Engineer: The target is a Knr4/Smi1-like domain-containing protein from Actinomycetes, possibly just one domain. Its site combines strands, loops and a little helix, mixing hydrophobic and acidic residues.

Target sequence: MTDIDDLVQRVAVRAASDSGDLPAPVDDARIAKAEAQLGFALHPLLARLYGEVADGGFGPDYQLLPLFGPGSGVVGEYLERRQASVAAEHPEWPEGVVPILTWGCAMYAGVDCFSEDGQVLLFEPNPYSGGSWEECWFLDAAGLAAWLETWLAGAGWFEEDAFENEDVAEPQPWDQAADRLLSSGA

Starting minibinder, our first baseline: MERRRVFFYAIRDADGRVSVVFGDDEDELYREYLAPFPVRVLIRQVVYFDSDEEAEMYARLLLRRARR

Predicted structure:
Amino acid sequence: MTDIDDLVQRVAVRAASDSGDLPAPVDDARIAKAEAQLGFALHPLLARLYGEVADGGFGPDYQLLPLFGPGSGVVGEYLERRQASVAAEHPEWPEGVVPILTWGCAMYAGVDCFSEDGQVLLFEPNPYSGGSWEECWFLDAAGLAAWLETWLAGAGWFEEDAFENEDVAEPQPWDQAADRLLSSGA
Amino acid sequence: MERRRVFFYAIRDADGRVSVVFGDDEDELYREYLAPFPVRVLIRQVVYFDSDEEAEMYARLLLRRARR
Repeated sequence: MTDIDDLVQRVAVRAASDSGDLPAPVDDARIAKAEAQLGFALHPLLARLYGEVADGGFGPDYQLLPLFGPGSGVVGEYLERRQASVAAEHPEWPEGVVPILTWGCAMYAGVDCFSEDGQVLLFEPNPYSGGSWEECWFLDAAGLAAWLETWLAGAGWFEEDAFENEDVAEPQPWDQAADRLLSSGA
Repeated sequence: MERRRVFFYAIRDADGRVSVVFGDDEDELYREYLAPFPVRVLIRQVVYFDSDEEAEMYARLLLRRARR
């Protein structure tokens, strides 16, 4: 069993423990359809989560979005944000970053499917005051595996937890934001 | 459609402790948490959202940000 295989299994156990009504996993044909609509492959670990654990409904509050819906889902939300970005003078959403979870308050967790480790980003638009959107993007985890480990340990910034927040790191500015937004907008 | 406007304050007290307070009425927040105490305001943010549950998530982020 690889470390990633063990991680996926632990995620599946936690997801089943947290929810009595977990959506069925997504079959290969529907994952391929999602990737065709996105225009790129999902990060391999992200694809495994949808294909082996569930079509959303697990993870940190307020849980991963389903790939297609109900509502927008990952695909619909990505395409909507990309369309707005391409049309705008100041693009807000980079190519290759799929929104996987809403934190509320217009904030999202996004997985960078163009990165080797599936870095997880925070989109936090509330301080936005015009101009470039680069200051609204933060690096939450260097990889999707690490983000999931943080969730499983109860150690994320997003946990209400006095006992386990002693060394909790805040998301740091995403150093790639300016370049990724400019290359994606035009 | 109609979004709630909520005011958030990250404050530091005389002992150096950081906390976050929030609510719909900025004058009430000032009277209750700022005026009676020797506090320093580190961050003031206005957020628009659809539900009360989202306010606690945003407060968690501000607390981490203010402790930096």

Analyst: All structures and binding effects here are computed rather than measured, and may be mistaken.

Engineer: Binder Q45, in strand 3, touches target N126 and P127 and hydrogen-bonds to N126's backbone. Binder E53, in helix 2, bonds through its backbone to target Y62. What do Q45G and E53H do together?

Analyst: They are predicted to impair binding greatly. No reliable binding arrangement emerges. Glycine may loosen the strand, but either replacement could be responsible.

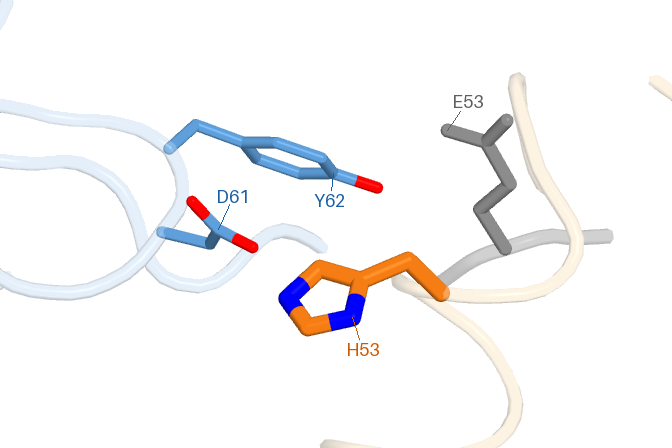
E53H beside target D61 and Y62, with the old side chain gray, the new orange and target residues blue. The close-ups each come from a single predicted structure, whose polar contacts are dashed; a bond that most other predictions lack is treated as absent in the text.

Engineer: In helix 2, L63 has no consistent partner, while R65 forms a salt bridge with target E124 and a backbone hydrogen bond to E170. What about L63F with R65M?

Analyst: This mutant comes out far ahead in the prediction and becomes the baseline. F63 meets target F163, and M65 rests against target F138 and P171, although binder Q45 loses its hydrogen bond. Added hydrophobic contact probably outweighs the lost polar bonds, with neither replacement isolated.

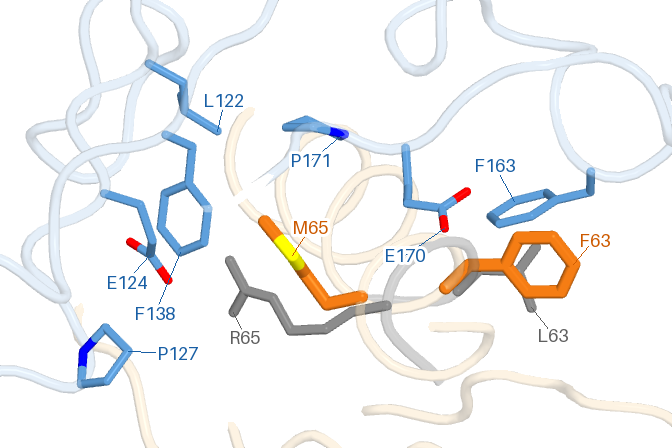
R65M and L63F with target E124, F138, F163 and P171.

Engineer: R60, in helix 2, lies against target F158, E159 and E160, hydrogen-bonding to F158's backbone. How does R60L fare?

Analyst: It is predicted to be strongly deleterious. Leucine touches target F158 and F163, but its side chain cannot hydrogen-bond, which may be what this acidic loop requires.

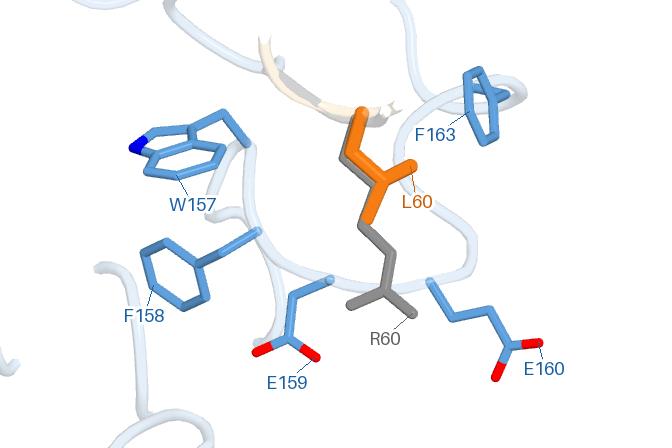
R60L near target F158, E159, E160 and F163.

Engineer: Q45 now only grazes target N126 and P127, and the binder's terminal R68 contacts target E170. And Q45Y with R68H?

Analyst: The pair comes out far behind in the prediction. Y45 meets target P127, and H68 hardly reaches target E170. The binder shifts: its M57 and L61 gain contacts, while its F49 and E53 lose theirs. That displacement may explain the cost.

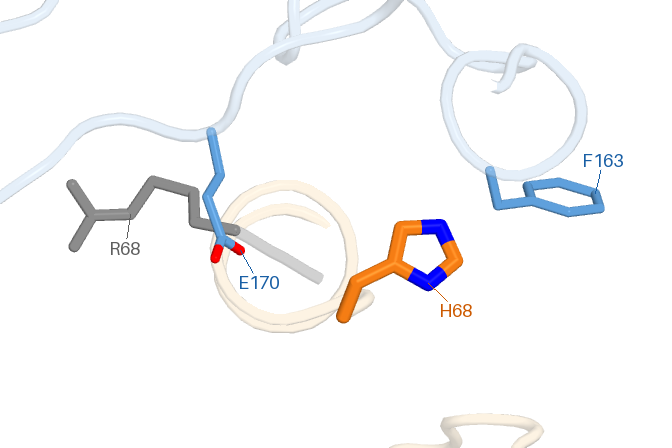
R68H near target F163 and E170, with the old binder overlaid on the new pose.

Engineer: In strand 3, Y48 lacks a lasting contact and F49 touches target C105. What follows from Y48E and F49V?

Analyst: They are predicted to improve binding, and both join the baseline. V49 still contacts target C105, which E48 just brushes. Valine suits strands, but these similar contacts do not explain the gain.

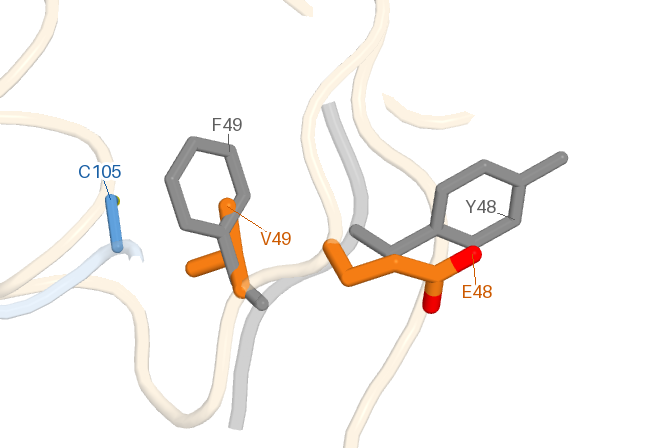
F49V and Y48E beside target C105.

Engineer: V47, on the same strand, sits against target C105 and N126. Does V47L matter?

Analyst: It is predicted to impair binding sharply. Leucine keeps both partners, but binder E53 and E54 lose their backbone bonds to target Y62. Its extra length may nudge the helix out of position.

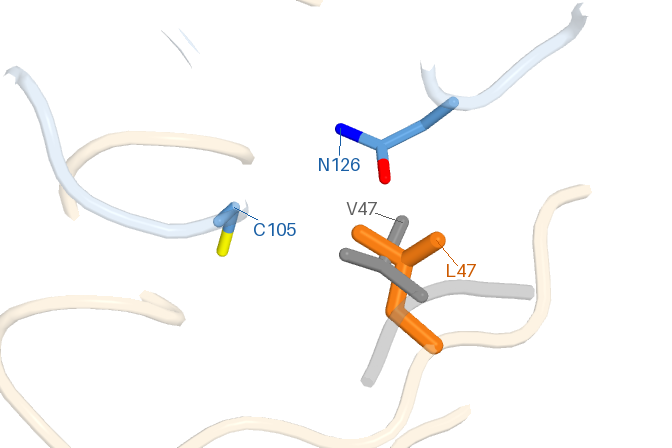
V47L with target C105 and N126.

Engineer: Q45 touches target N126, and M65 touches target F138 and P171. What about Q45D plus M65I?

Analyst: The mutant falls far behind in the prediction, with no dependable placement. Aspartate adds negative charge near an acidic surface, and branched isoleucine lacks methionine's reach; either might hurt.

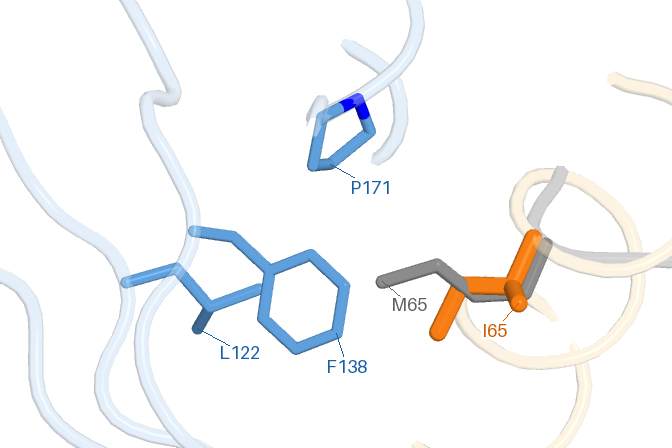
M65I near target L122, F138 and P171.

Engineer: Back at V47, against target C105 and N126, what does V47H do?

Analyst: It is predicted to be highly deleterious, leaving the binding geometry uncertain. A larger, polar ring probably fits poorly in valine's space.

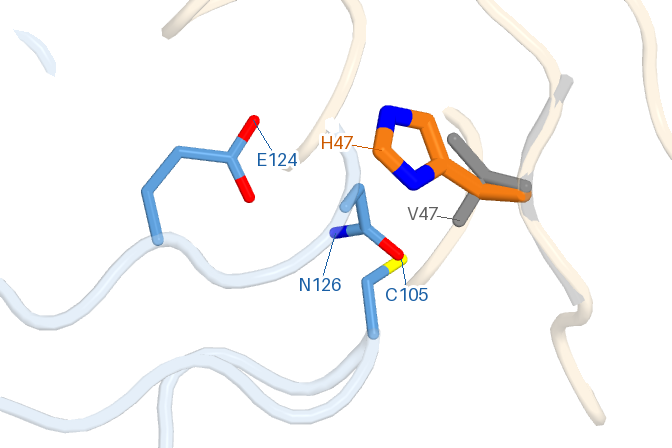
V47H overlaid on the earlier pose, with target C105, E124 and N126.

Engineer: In helix 2, Y58 contacts target C105, M107, E124 and N126, hydrogen-bonding to E124. Neighboring A59 skims target F163. How do Y58I and A59Q fare?

Analyst: Together they are predicted to impair binding severely. No convincing complex forms in the model. Losing tyrosine's broad ring and hydroxyl is a plausible cause, though glutamine's bulk may contribute.

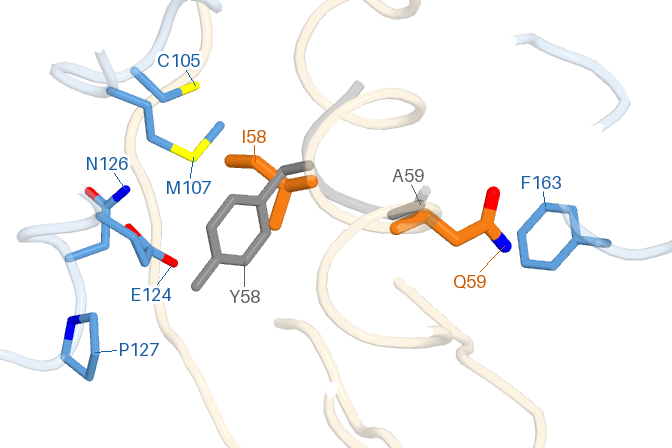
Y58I and A59Q with target C105, M107, E124, N126 and F163.

Engineer: E54, in helix 2, touches target G104 and hydrogen-bonds to the backbone of target C105, while its own backbone bonds to target Y62. R67, at the helix's end, grazes target E170. What about E54L with R67K?

Analyst: That comes out behind in the prediction. L54 retains only target G104, and K67 remains peripheral. Nearby contacts rearrange, and binder E53 loses its backbone bond. The missing glutamate bonds seem the likelier cause.

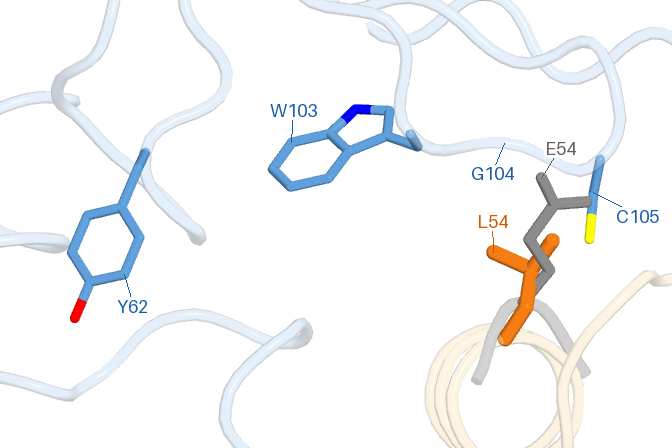
E54L beside target Y62, W103, G104 and C105.

Engineer: E53 leans on target Y62 and bonds to it through the backbone. What does E53M do?

Analyst: It is predicted to be beneficial and enters the baseline. Both interactions persist, so the contacts alone offer no explanation. Methionine may suit the aromatic ring better while removing a negative charge near target D61.

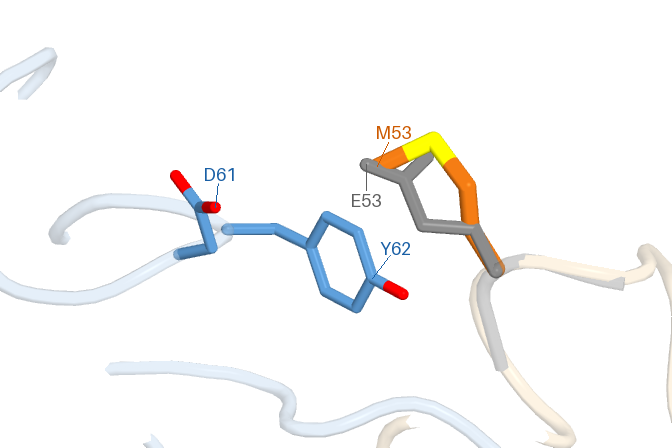
E53M beside target D61 and Y62.

Engineer: L61, in helix 2, sits among target M107, L122, E124, W157 and P171. And L61A?

Analyst: It comes out far behind in the prediction, without a trustworthy pose. Alanine is probably too small to fill this mostly hydrophobic pocket.

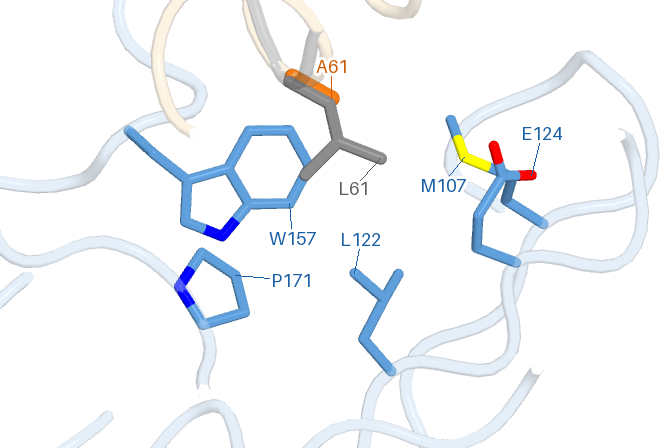
L61A overlaid on the earlier pose, with target M107, L122, W157 and P171.

Engineer: R64, in helix 2, hydrogen-bonds to the backbones of target A162, N165 and V168 and touches V168 and E170. Binder R68 also contacts target E170. What about R64L with R68K?

Analyst: They are predicted to impair binding. L64 contacts target W157 and V168, K68 forms a salt bridge with target E170, and binder R60 switches its bond from target F158 to E159. These apparently fail to compensate for R64's lost bonds.

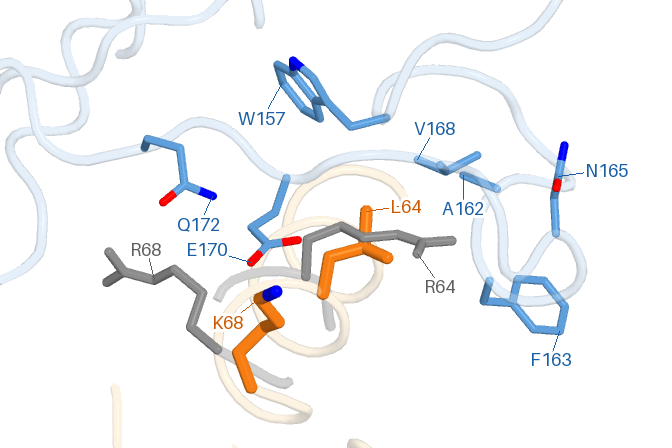
R64L and R68K with target W157, A162, N165, V168 and E170.

Engineer: M57, in helix 2, lies against target D61, W103, W157 and F158, while binder Y58 hydrogen-bonds to target E124. How does M57R with Y58F do?

Analyst: It is predicted to be strongly deleterious. Both positions keep their neighbors, and R57 bonds to target D61's backbone, but the bond to target E124 disappears and those to target Y62 rearrange. Charge among aromatic rings, the missing hydroxyl, or both could be responsible.

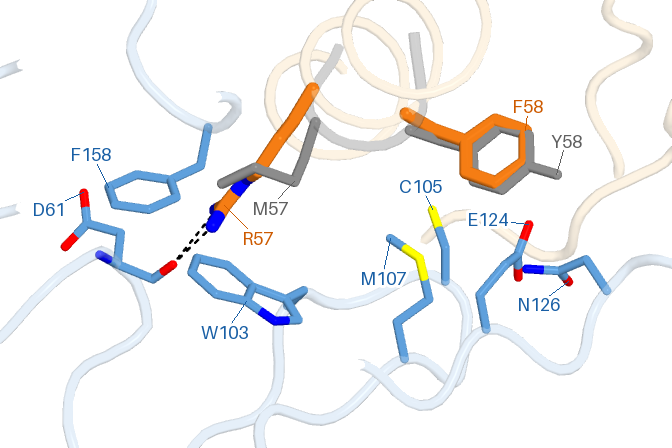
M57R and Y58F with target D61, W103, E124 and F158.

Engineer: What if V47, beside target C105 and N126, turns aromatic through V47F?

Analyst: That is predicted to impair binding greatly, and the binder has no clear placement. Hydrophobicity seems insufficient here: like leucine and histidine, phenylalanine is probably too large.

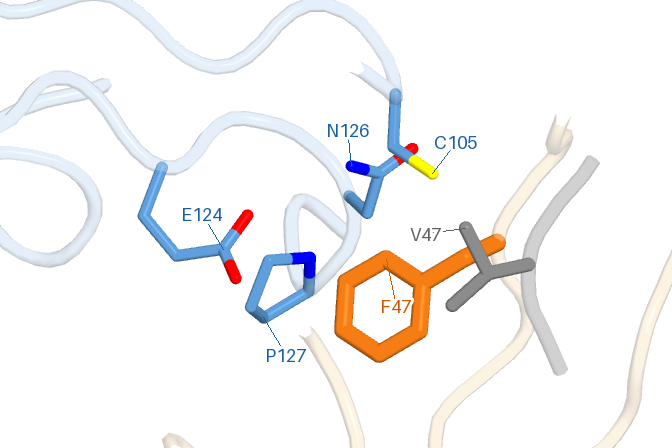
V47F near target C105, E124, N126 and P127.

Engineer: Q45 and V47 share target N126, and the valine also meets target C105. What about Q45L with V47R?

Analyst: The mutant lands far behind in the prediction, its pose unresolved. Arginine fits the pattern of crowding at binder position 47, although Q45L may add to the loss.

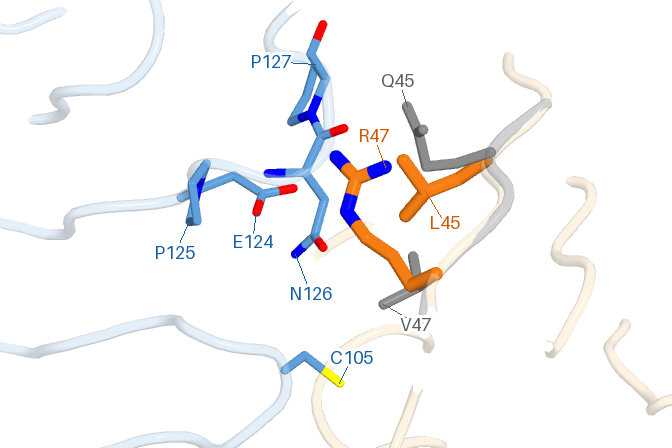
V47R and Q45L overlaid on the earlier pose, with target C105, N126 and P127.

Engineer: L61 occupies the pocket around target L122 and W157, and F63 touches target F163. What happens with L61F and F63L?

Analyst: The exchange comes out behind in the prediction. F61 gains target F138 but loses P171, while L63 still meets target F163. The ring may fit the pocket less well, or leucine may cover F163 less effectively.

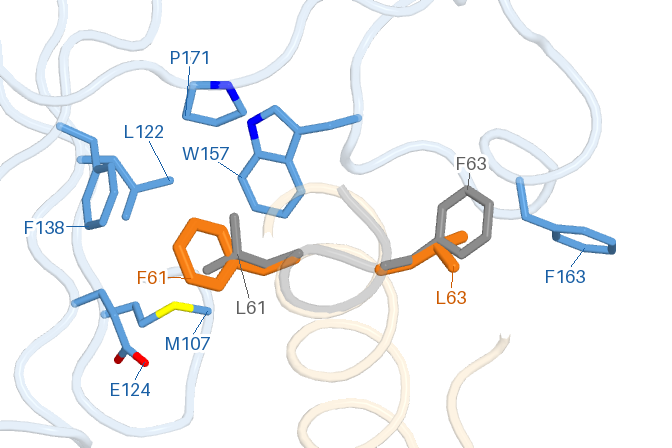
L61F and F63L with target L122, F138, W157, F163 and P171.

Engineer: And L61R, where leucine contacts target M107, L122, E124, W157 and P171?

Analyst: It is predicted to be severely deleterious. Arginine abandons those partners for a salt bridge with target E170, and the binder's backbone bonds to target Y62 vanish. The charge probably avoids burial, leaving the pocket unfilled.

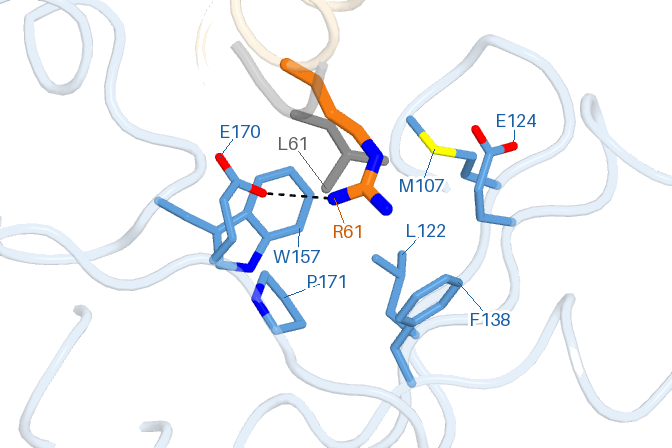
L61R with target M107, L122, W157, E170 and P171.

Engineer: Which design is best overall?

Analyst: The one carrying Y48E, F49V, E53M, L63F and R65M, which comes out far ahead of the start, with a confidently predicted interface: MERRRVFFYAIRDADGRVSVVFGDDEDELYREYLAPFPVRVLIRQVVEVDSDMEAEMYARLLFRMARR

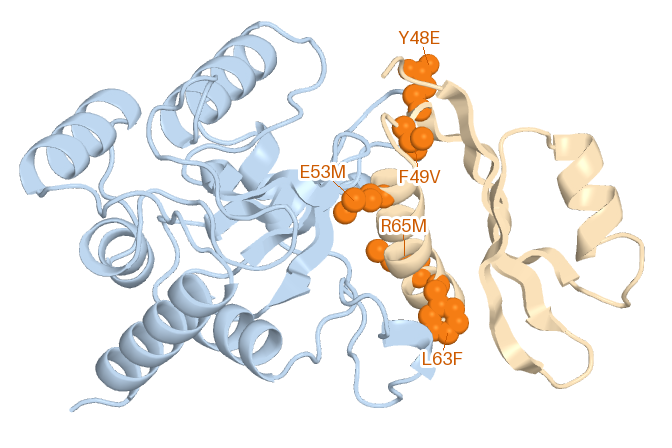
The final complex, with the target pale blue, the binder pale orange and side chains differing from the start as orange spheres.

Engineer: What does this target want from a binder?

Analyst: The predictions favor a helix with a hydrophobic center: L61 in the pocket, M57 among aromatic rings, M53 on target Y62, and F63 and M65, assessed together, reaching target F163, F138 and P171. Around these they favor hydrogen bonds, from Y58 to target E124 and from binder E54, R60 and R64 to the target's backbone, though much of that evidence comes from paired replacements.

On the binder's strand, they favor compact valines at 47 and 49 beside target C105, and tentatively keeping Q45. They disfavor enlarging V47, putting alanine or arginine in place of L61, and trading side chains that grip the target's backbone for leucine.